# An antibody Fv against a Paenibacillus carrier domain, swap by swap

The starting design was an antibody Fv modelled against a largely helical face of a carrier domain-containing protein from Paenibacillus woosongensis.

Target sequence: MDMRRIVLELIEKVLESQNSLNPDENLVDQGLDSIKTIQFIVQLEEKIGITIADDDLLMENFDRIEKIISLIDKNLVK

Starting design: VH: QVQLQESGPELVKPGASVKISCKASGYDFTNNLDSWVKQSNGKSLEWIGIILDNSPFINYNQKFKGKATLTVDQASSTAYMQLNSLTSEDSAVYYCVRLNLQNQPNGYWGQGTTLTVSS VL: DIVLTQSPSSIYASLGERVTLTCKASQDIRKVLNWFQQKPGKSPKTLIYRASNLADGVPSRFSGGGSGQDYSLTISSLEFEDIGIYYCLQLLALPWTFGGGTRLEIK

A model of the two together, with the target as the first chain:
């Protein structure tokens, strides 16, 4: 399963953007905020079956695709 | 059009607990985020916490952890906030704020609940 | 926590004047800032979202701007109904934090 593709699909769904997501740019500049981040976290945990630790629930951990993927990898290893 | 109706004013003694309700009406309430705000001295605003109505997700402002407990009754479209161990510093107006994650980026505010803690 | 500092704390202005309120954040909040108004005896109402977008039903005399740490709300021509307290709110990060408010009154 391509984790990057899953993350991109969920982010695009949460942003409800008419524009294509640019995966190399900061997500906040593309419409992400803390409300949409909460939406994304809930959908991500349901989709891949992980629970993100409370200490990792910082907006800065979700403002770039590579950060999100690193966070997922951290939680899968445990 | 969403309308949020909070429970009425409360006058309570120090050490007591109170539970403020916030009933929503007007639209279908799938995927709502319920939030609470404290207004002190008619001006100072502080965010208390959030709770989702379709998920076990809850997050508290660290300042209010232990003071406030948030719950939701989906069947009645009602959010609740319980405040414990009341002191005079808890006297304030408390607003519920509801954000519909699908259609409403602006959020809706209740009319406010005045809490007076008096010895 | 992200601190929002509003200035001035109070404005006294005449009908028809141009009024500008400012909100300074303790760090770059990337325009994830709302402005809202609380009229006397009323609950708050959102005016501007994401720094510059006018919320539905808000008169066009209201506008917002800024980026990074520095944001502003402008009322192009003050009307009597604009009396109240104006707050900025950042939604970039939890905990959400508010500015201290700017009270707007008519001379």
């Amino acid at each position: 399963m391509d984790m990057r593709r899953i993350v991109l699909e969920l982010i695009e769904k949460v942003l409800e953007s008419q524009n294509s997501l640019n995966p190399d740019e900061n997500l906040v500049d593309q419409g992400l905020d803390s409300i949409k981040t909460i939406q994304f976290i809930v959908q991500l945990e349901e989709k891949i079956g992980i629970t993100i630790a409370d200490d990792d629930l910082l907006m800065e951990n979700f403002d770039r695709i590579e950060k999100i993927i690193s966070l997922i990898d951290k939680n899968l290893v445990k | 059009q969403v309308q949020l109706q909070e429970s009425g004013p409360e006058l309570v003694k120090p050490g007591a607990s109170v539970k403020i309700s916030c009933k929503a009406s007007g639209y279908d309430f799938t995927n709502n985020l319920d939030s609470w705000v404290k207004q002190s001295n008619g001006k100072s605003l502080e965010w208390i916490g959030i709770i989702l109505d379709n998920s076990p997700f809850i997050n508290y402002n660290q300042k209010f952890k232990g003071k406030a407990t948030l719950t939701v009754d989906q069947a009645s479209s009602t959010a609740y906030m319980q405040l414990n161990s009341l002191t005079s510093e808890d006297s304030a107006v408390y607003y519920c704020v509801r954000l519909n994650l699908q259609n409403q980026p602006n959020g809706y505010w209740g009319q406010g609940t005045t809490l007076t803690v008096s010895s | 926590d992200i601190v929002l500092t509003q200035s001035p704390s109070s404005i006294y202005a005449s009908l028809g004047e141009r009024v500008t309120l400012t909100c300074k954040a303790s760090q770059d909040i990337r325009k994830v800032l709302n402005w809202f108004q609380q009229k006397p005896g009323k609950s708050p109402k959102t005016l501007i979202y994401r720094a510059s977008n006018l919320a539905d039903g808000v008169p066009s005399r209201f506008s917002g701007g800024g980026s990074g740490q520095d944001y502003s709300l402008t009322i192009s021509s003050l009307e009597f109904e604009d009396i109240g307290i104006y707050y900025c709110l950042q939604l970039l990060a939890l905990p959400w934090t508010f500015g201290g408010g700017t009270r707007l009154e008519i001379k």

Numbering runs sequentially along each chain and follows no antibody scheme. All structures and binding changes were computational predictions, and none was checked by experiment.

VH covered a hydrophobic stretch of the target. VH Leu33, Ile50, Leu52 and Phe57 gathered around target Ile38, with VH Phe57 also reaching target Leu57. VH Leu52 and Ser55 met target Val42, while VH Leu99 and Leu101 lay against target Ile35 and Gln39, respectively.

The VL side was more polar. VL Trp96 and the backbone of VL Leu91 hydrogen-bonded to target Ser34, and VL Arg30 and Arg50 reached toward the segment around target Asp29. VL Val32 rested on target Asp33, and VL Leu92 on target Val28.

## Round 1: VL Arg30→Leu, Leu92→Val and Trp96→Phe

Taken together, these swaps appeared to strongly disfavor predicted binding. The variant had no reliable pose, so its new contacts could not be read. It gave up the charge that paired with target Asp29 and the indole NH available to target Ser34, and it shortened the side chain on target Val28. Any of these could have mattered. The starting design remained the incumbent, the best so far.

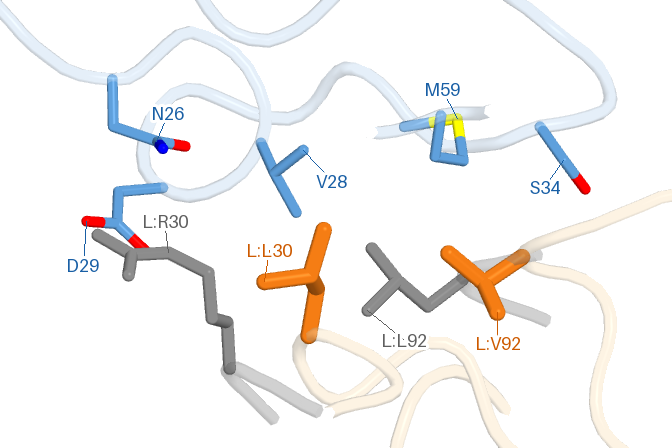
VL Arg30→Leu and Leu92→Val near target Asn26, Val28, Asp29 and Ser34, with old side chains in gray, new ones in orange and target residues in blue. Only one of the repeated predictions is pictured each time, with dashes for its possible hydrogen bonds; the text goes by what most predictions agree on, which may be fewer bonds.

## Round 2: VH Leu99→Tyr, VL Arg50→Val and VL Trp96→Val

This variant was predicted to be affinity-lowering and was set aside. In the incumbent, VH Leu99 and VL Trp96 both touched target Ile35, and VL Arg50 hydrogen-bonded to the backbone of target Val28 and Leu32. Valine side chains cannot donate the hydrogen bonds that arginine and tryptophan can, which may have contributed. With no dependable placement for the variant, the cause stayed open.

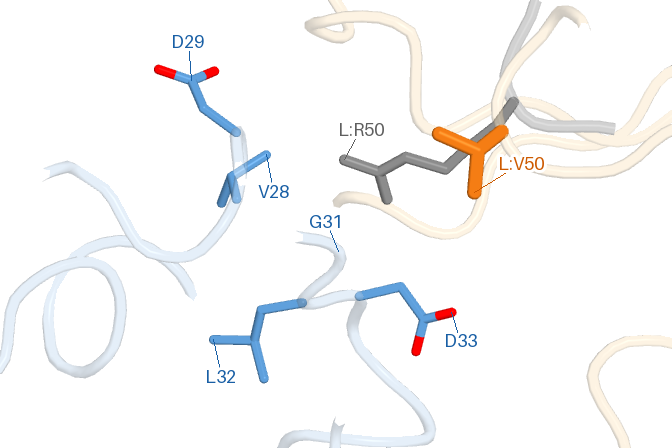
VL Arg50→Val beside target Val28, Gly31, Leu32 and Asp33.

## Round 3: VL Ala93→Gly

Predicted affinity for the target after VL Ala93→Gly was essentially unchanged. Alanine and glycine both only grazed target Ser34 and Met59, suggesting that this CDR-L3 methyl group contributed little. The incumbent kept its alanine.

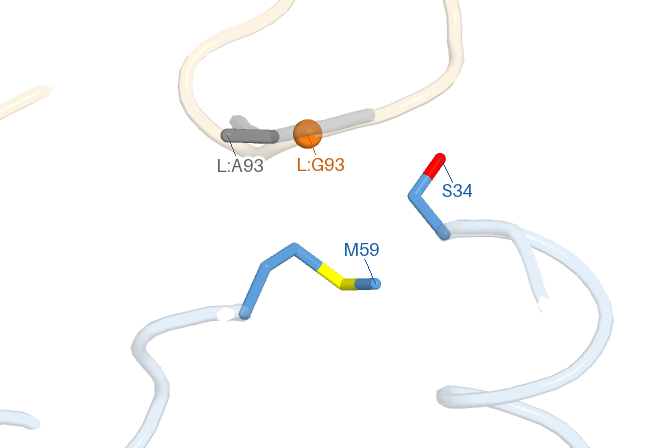
VL Ala93→Gly beside target Ser34 and Met59.

## Round 4: VH Leu52→Ser, VH Ser55→Met and VL Val32→Leu

All told, this variant was computed to bind more weakly and was dropped. VH Ser52 lost the leucine's contact with target Ile38 and only brushed Val42, while VH Met55 found no lasting partner. VL Leu32 still lay against target Asp33, but VL Arg50 lost its hydrogen bonds to the target backbone and sat near the like charge of target Lys36. Thinner hydrophobic cover and a disturbed VL edge were both plausible causes.

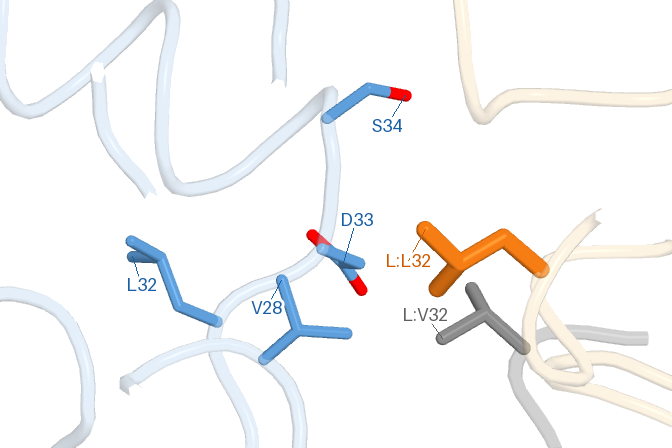
VL Val32→Leu among target Val28, Leu32, Asp33 and Ser34.

## Round 5: VL Ala93→Leu

Taken on its own, VL Ala93→Leu appeared binding-neutral in the prediction. The longer side chain reached target Met59, and gains elsewhere included a salt bridge from VH Lys65 to target Asp54. However, VH Leu52 came away from target Ile38 and VH Leu99 from target Ile35. The gains and losses may have cancelled, and the incumbent stood.

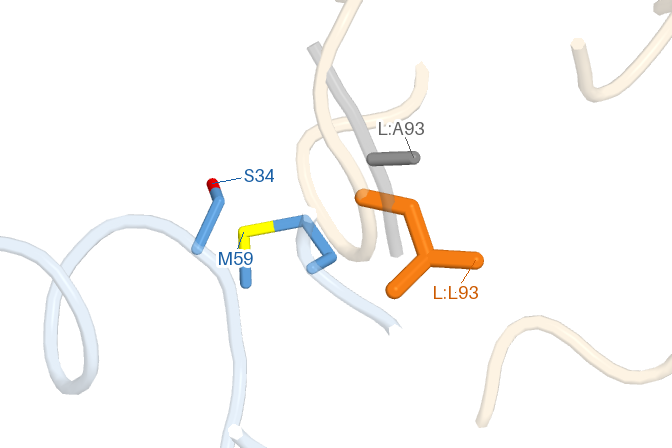
VL Ala93→Leu with target Ser34 and Met59.

## Round 6: VH Leu101→Tyr, VL Val32→Arg and VL Leu92→Val

The prediction marked this variant as affinity-lowering, and it was not kept. The original residues had rested on target Gln39, Asp33 and Val28, respectively, but the variant could not be placed with any certainty. An arginine near target Asp33 might seem an obvious charge partner, yet any benefit it offered did not rescue this combination.

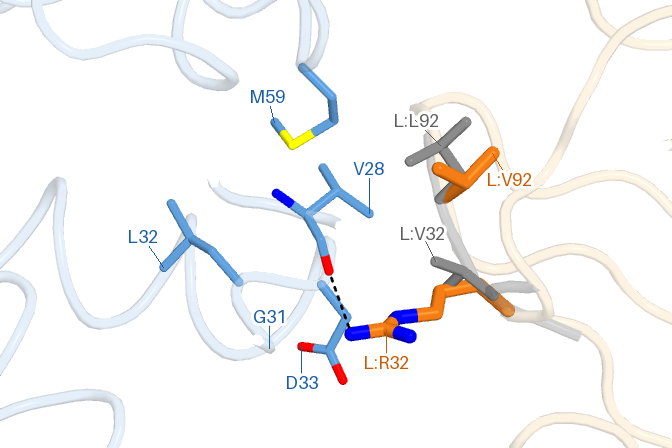
VL Val32→Arg and Leu92→Val near target Val28, Gly31, Leu32 and Asp33.

## Round 7: VL Leu92→Phe

Modelled affinity after VL Leu92→Phe improved, and the variant became the incumbent. The phenylalanine kept the contact with target Val28, and its backbone gained a hydrogen bond to the backbone of target Ser34. Across the interface, VH Phe57 picked up target Ile41 and VH Asn59 engaged target Asp54 and Leu57, although some VH packing on target Ile38 and Ile35 was lost. The ring may have helped by reseating the Fv as a whole.

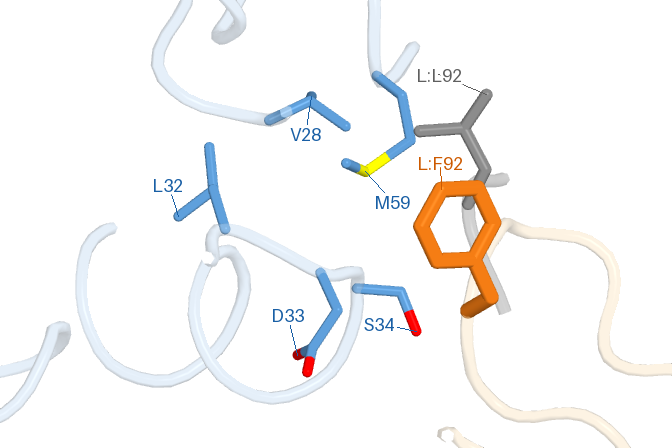
VL Leu92→Phe among target Val28, Leu32, Asp33, Ser34 and Met59.

## Round 8: VL Arg50→Lys

Overall, the VL Arg50→Lys variant was expected to bind about as well as the incumbent. The arginine by now formed a salt bridge with target Asp33 but also lay near positively charged target Lys36. Lysine made no persistent contact, so an attraction and a repulsion may have disappeared together. Arginine stayed.

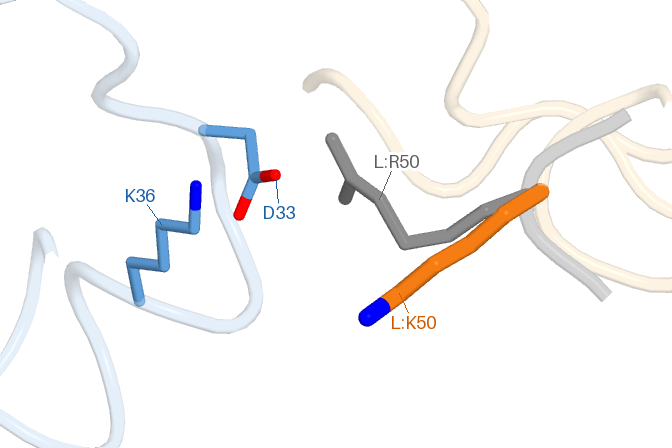
VL Arg50→Lys near target Asp33 and Lys36.

## Round 9: VH Phe57→Leu

By itself, VH Phe57→Leu appeared to favor predicted binding, and it was carried forward with VL Phe92. The smaller CDR-H2 side chain held on to target Ile38 and Ile41 but no longer reached target Leu57. VH Ile50 returned to target Ile38 and VH Pro56 met target Glu45, while VH Leu101 lost its packing against target Gln39. Less bulk may have let the neighbouring residues settle against the helix.

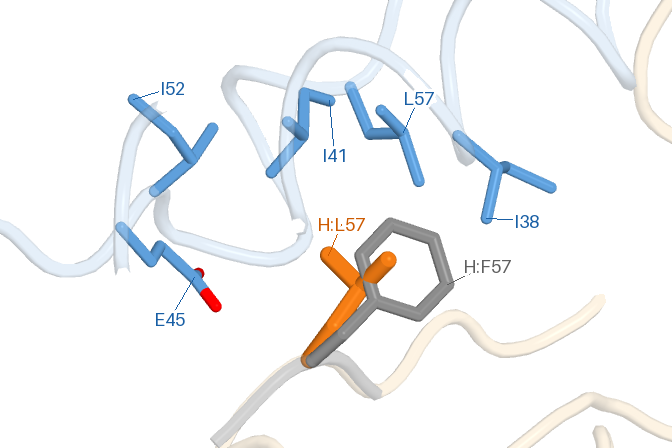
VH Phe57→Leu with target Ile38, Ile41, Glu45 and Leu57.

## Round 10: VH Leu99→His, VH Pro105→Tyr and VL Arg30→Asn

This variant was predicted to be affinity-enhancing, and all three swaps entered the incumbent. In CDR-H3, VH Pro105 had made no sustained contact, whereas tyrosine hydrogen-bonded to target Asp33 and lay against both Asp33 and Ile35. Next door, VH Gln104 gained a hydrogen bond to target Gln39. VH position 99 had no stable contact before or after.

There were losses too. VL Asn30 only skimmed target Gly31, giving up the arginine's salt bridge to target Asp29. VL Arg50 lost its bridge to target Asp33, and VH Leu101 let go of target Ile38 and Gln39. The tyrosine's contacts were suggestive, but this round could not apportion the credit.

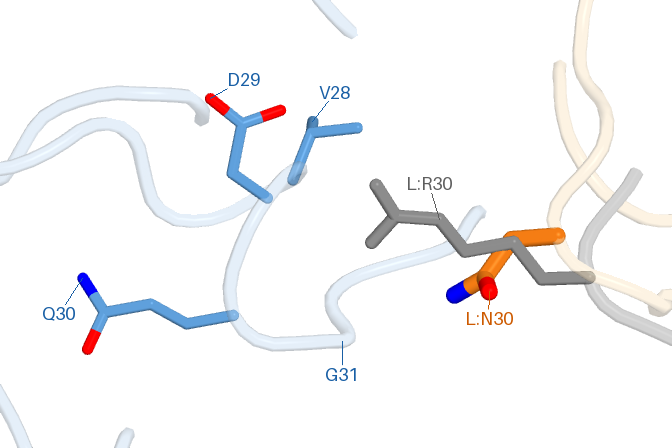
VL Arg30→Asn beside target Val28, Asp29, Gln30 and Gly31.

## Round 11: VL Asn30→Arg

Computed affinity after VL Asn30→Arg was about the same. The restored arginine lay against target Asp29 and hydrogen-bonded to the backbone of target Val28 and Asp29. These added contacts brought no clear benefit, which suggested that the previous gain had come from the VH swaps. Asparagine was retained.

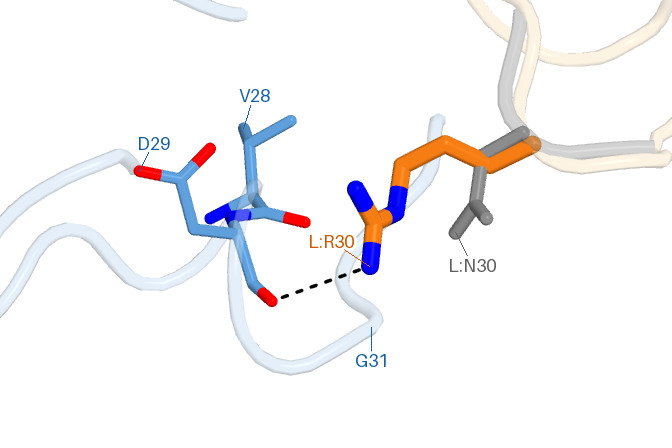
VL Asn30→Arg beside target Val28, Asp29 and Gly31.

## Round 12: VH Ile50→Val

All told, the VH Ile50→Val variant was predicted to bind much as the incumbent did. Valine, one carbon smaller, no longer kept in touch with target Ile38. Other VH residues also covered that side chain, perhaps making this contact dispensable. The incumbent kept isoleucine.

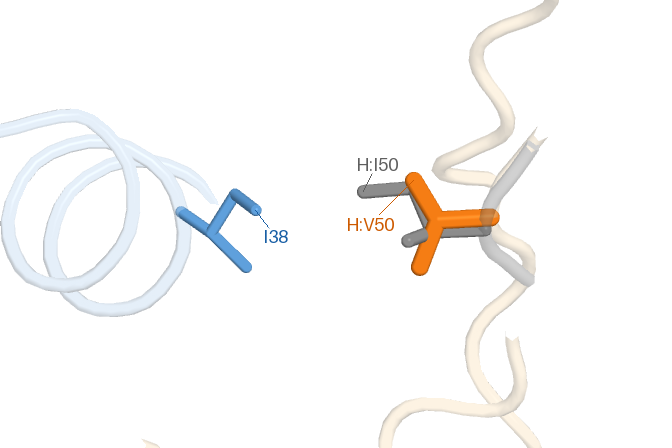
VH Ile50→Val next to target Ile38.

## Round 13: VH Tyr105→Leu

Taken on its own, VH Tyr105→Leu appeared to disfavor modelled binding. Leucine preserved the contact with target Ile35 but lost both the packing and the hydrogen bond at target Asp33. VH Gln104 also lost its bond to target Gln39, and renewed contacts from VH Leu101 evidently did not compensate. Hydrophobic contact with target Ile35 alone seemed insufficient, and tyrosine stayed.

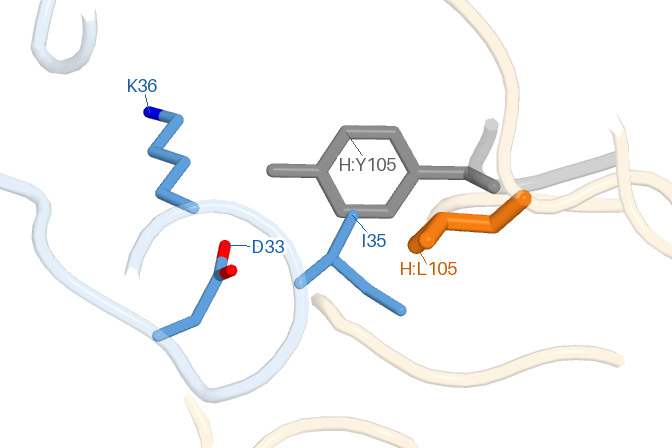
VH Tyr105→Leu with target Asp33, Ile35 and Lys36.

## Round 14: VH Tyr105→Gly

Variant VH Tyr105→Gly was computed to be affinity-lowering and was discarded. Glycine left only a glancing contact with target Ile35. VL Arg50 regained its salt bridge to target Asp33 and VH Leu101 re-engaged, while VH Leu52 slipped off target Ile38. As with leucine, the likely cost was the loss of a side chain that could both cover target Ile35 and hydrogen-bond to target Asp33.

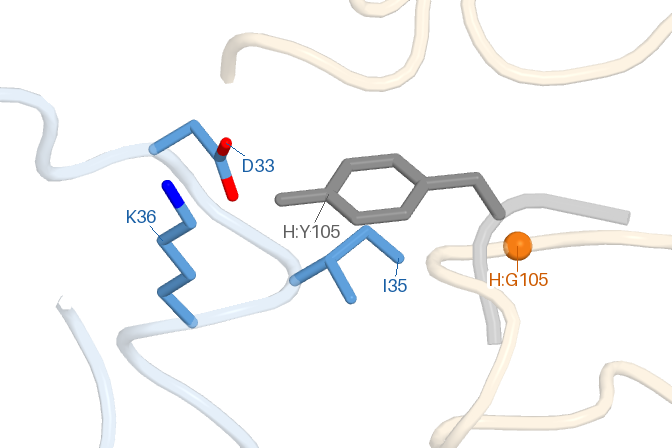
VH Tyr105→Gly with target Asp33, Ile35 and Lys36.

## Round 15: VL Val32→His

Predicted affinity after VL Val32→His was sharply reduced, and the incumbent stood. The CDR-L1 valine had rested against target Asp33, whereas the histidine variant yielded no trustworthy pose from which to explain the drop. Limited room was one possible reason. It would fit the poorer leucine and arginine variants at this position, although both carried other swaps.

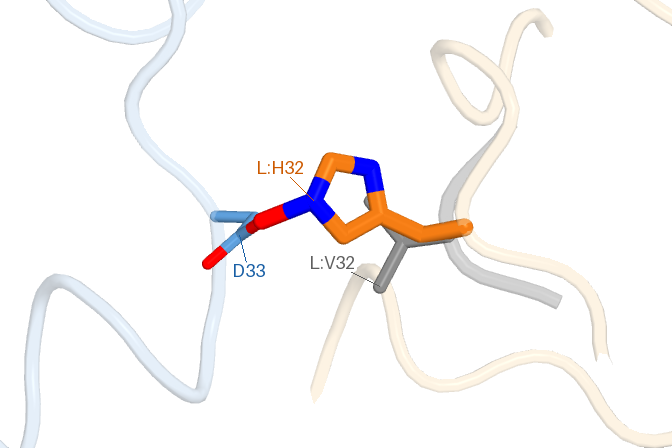
VL Val32→His next to target Asp33.

## The final design

The best design overall was the incumbent from round 10, carrying VH Phe57→Leu, Leu99→His and Pro105→Tyr with VL Arg30→Asn and Leu92→Phe. It was predicted to bind far more strongly than the start, and its modelled interface was well defined.

Final design: VH: QVQLQESGPELVKPGASVKISCKASGYDFTNNLDSWVKQSNGKSLEWIGIILDNSPLINYNQKFKGKATLTVDQASSTAYMQLNSLTSEDSAVYYCVRHNLQNQYNGYWGQGTTLTVSS VL: DIVLTQSPSSIYASLGERVTLTCKASQDINKVLNWFQQKPGKSPKTLIYRASNLADGVPSRFSGGGSGQDYSLTISSLEFEDIGIYYCLQLFALPWTFGGGTRLEIK

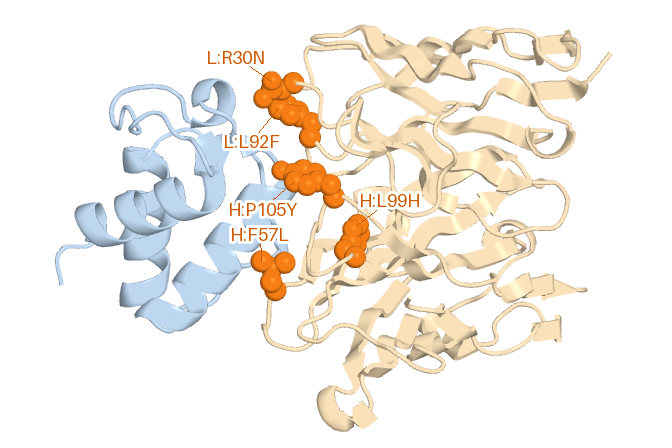
The whole final complex, with the target in pale blue, the binder in pale orange and side chains that differ from the start as orange spheres.

## What this target wants from a binder

The predictions favored a close fit around target Asp33, Ser34 and Ile35. At VH position 105, tyrosine, with its ring and hydroxyl, did better than leucine or glycine. At VL position 92, aromatic phenylalanine did better than leucine beside target Val28, and VL position 32 did best with compact valine. VL Trp96 and the VL Leu91 backbone hydrogen-bonded to target Ser34 in both the starting and final designs, though the tryptophan was never tested alone.

Over target Ile38 and Ile41, the favored design placed aliphatic VH side chains, with leucine preferred to phenylalanine at VH position 57. Polar partners bordered this patch: VH Ser55 for target Glu45, VH Gln104 for target Gln39, and VH Asn59 and Lys65 for target Asp54. Their individual worth was not isolated.

Single swaps at VL positions 30, 50 and 93 and VH position 50 made little predicted difference, even when they added contacts. The predictions argued against enlarging VL Val32 or giving up VH Tyr105 and, less certainly, against combinations that replaced VL Trp96 or VH Leu52.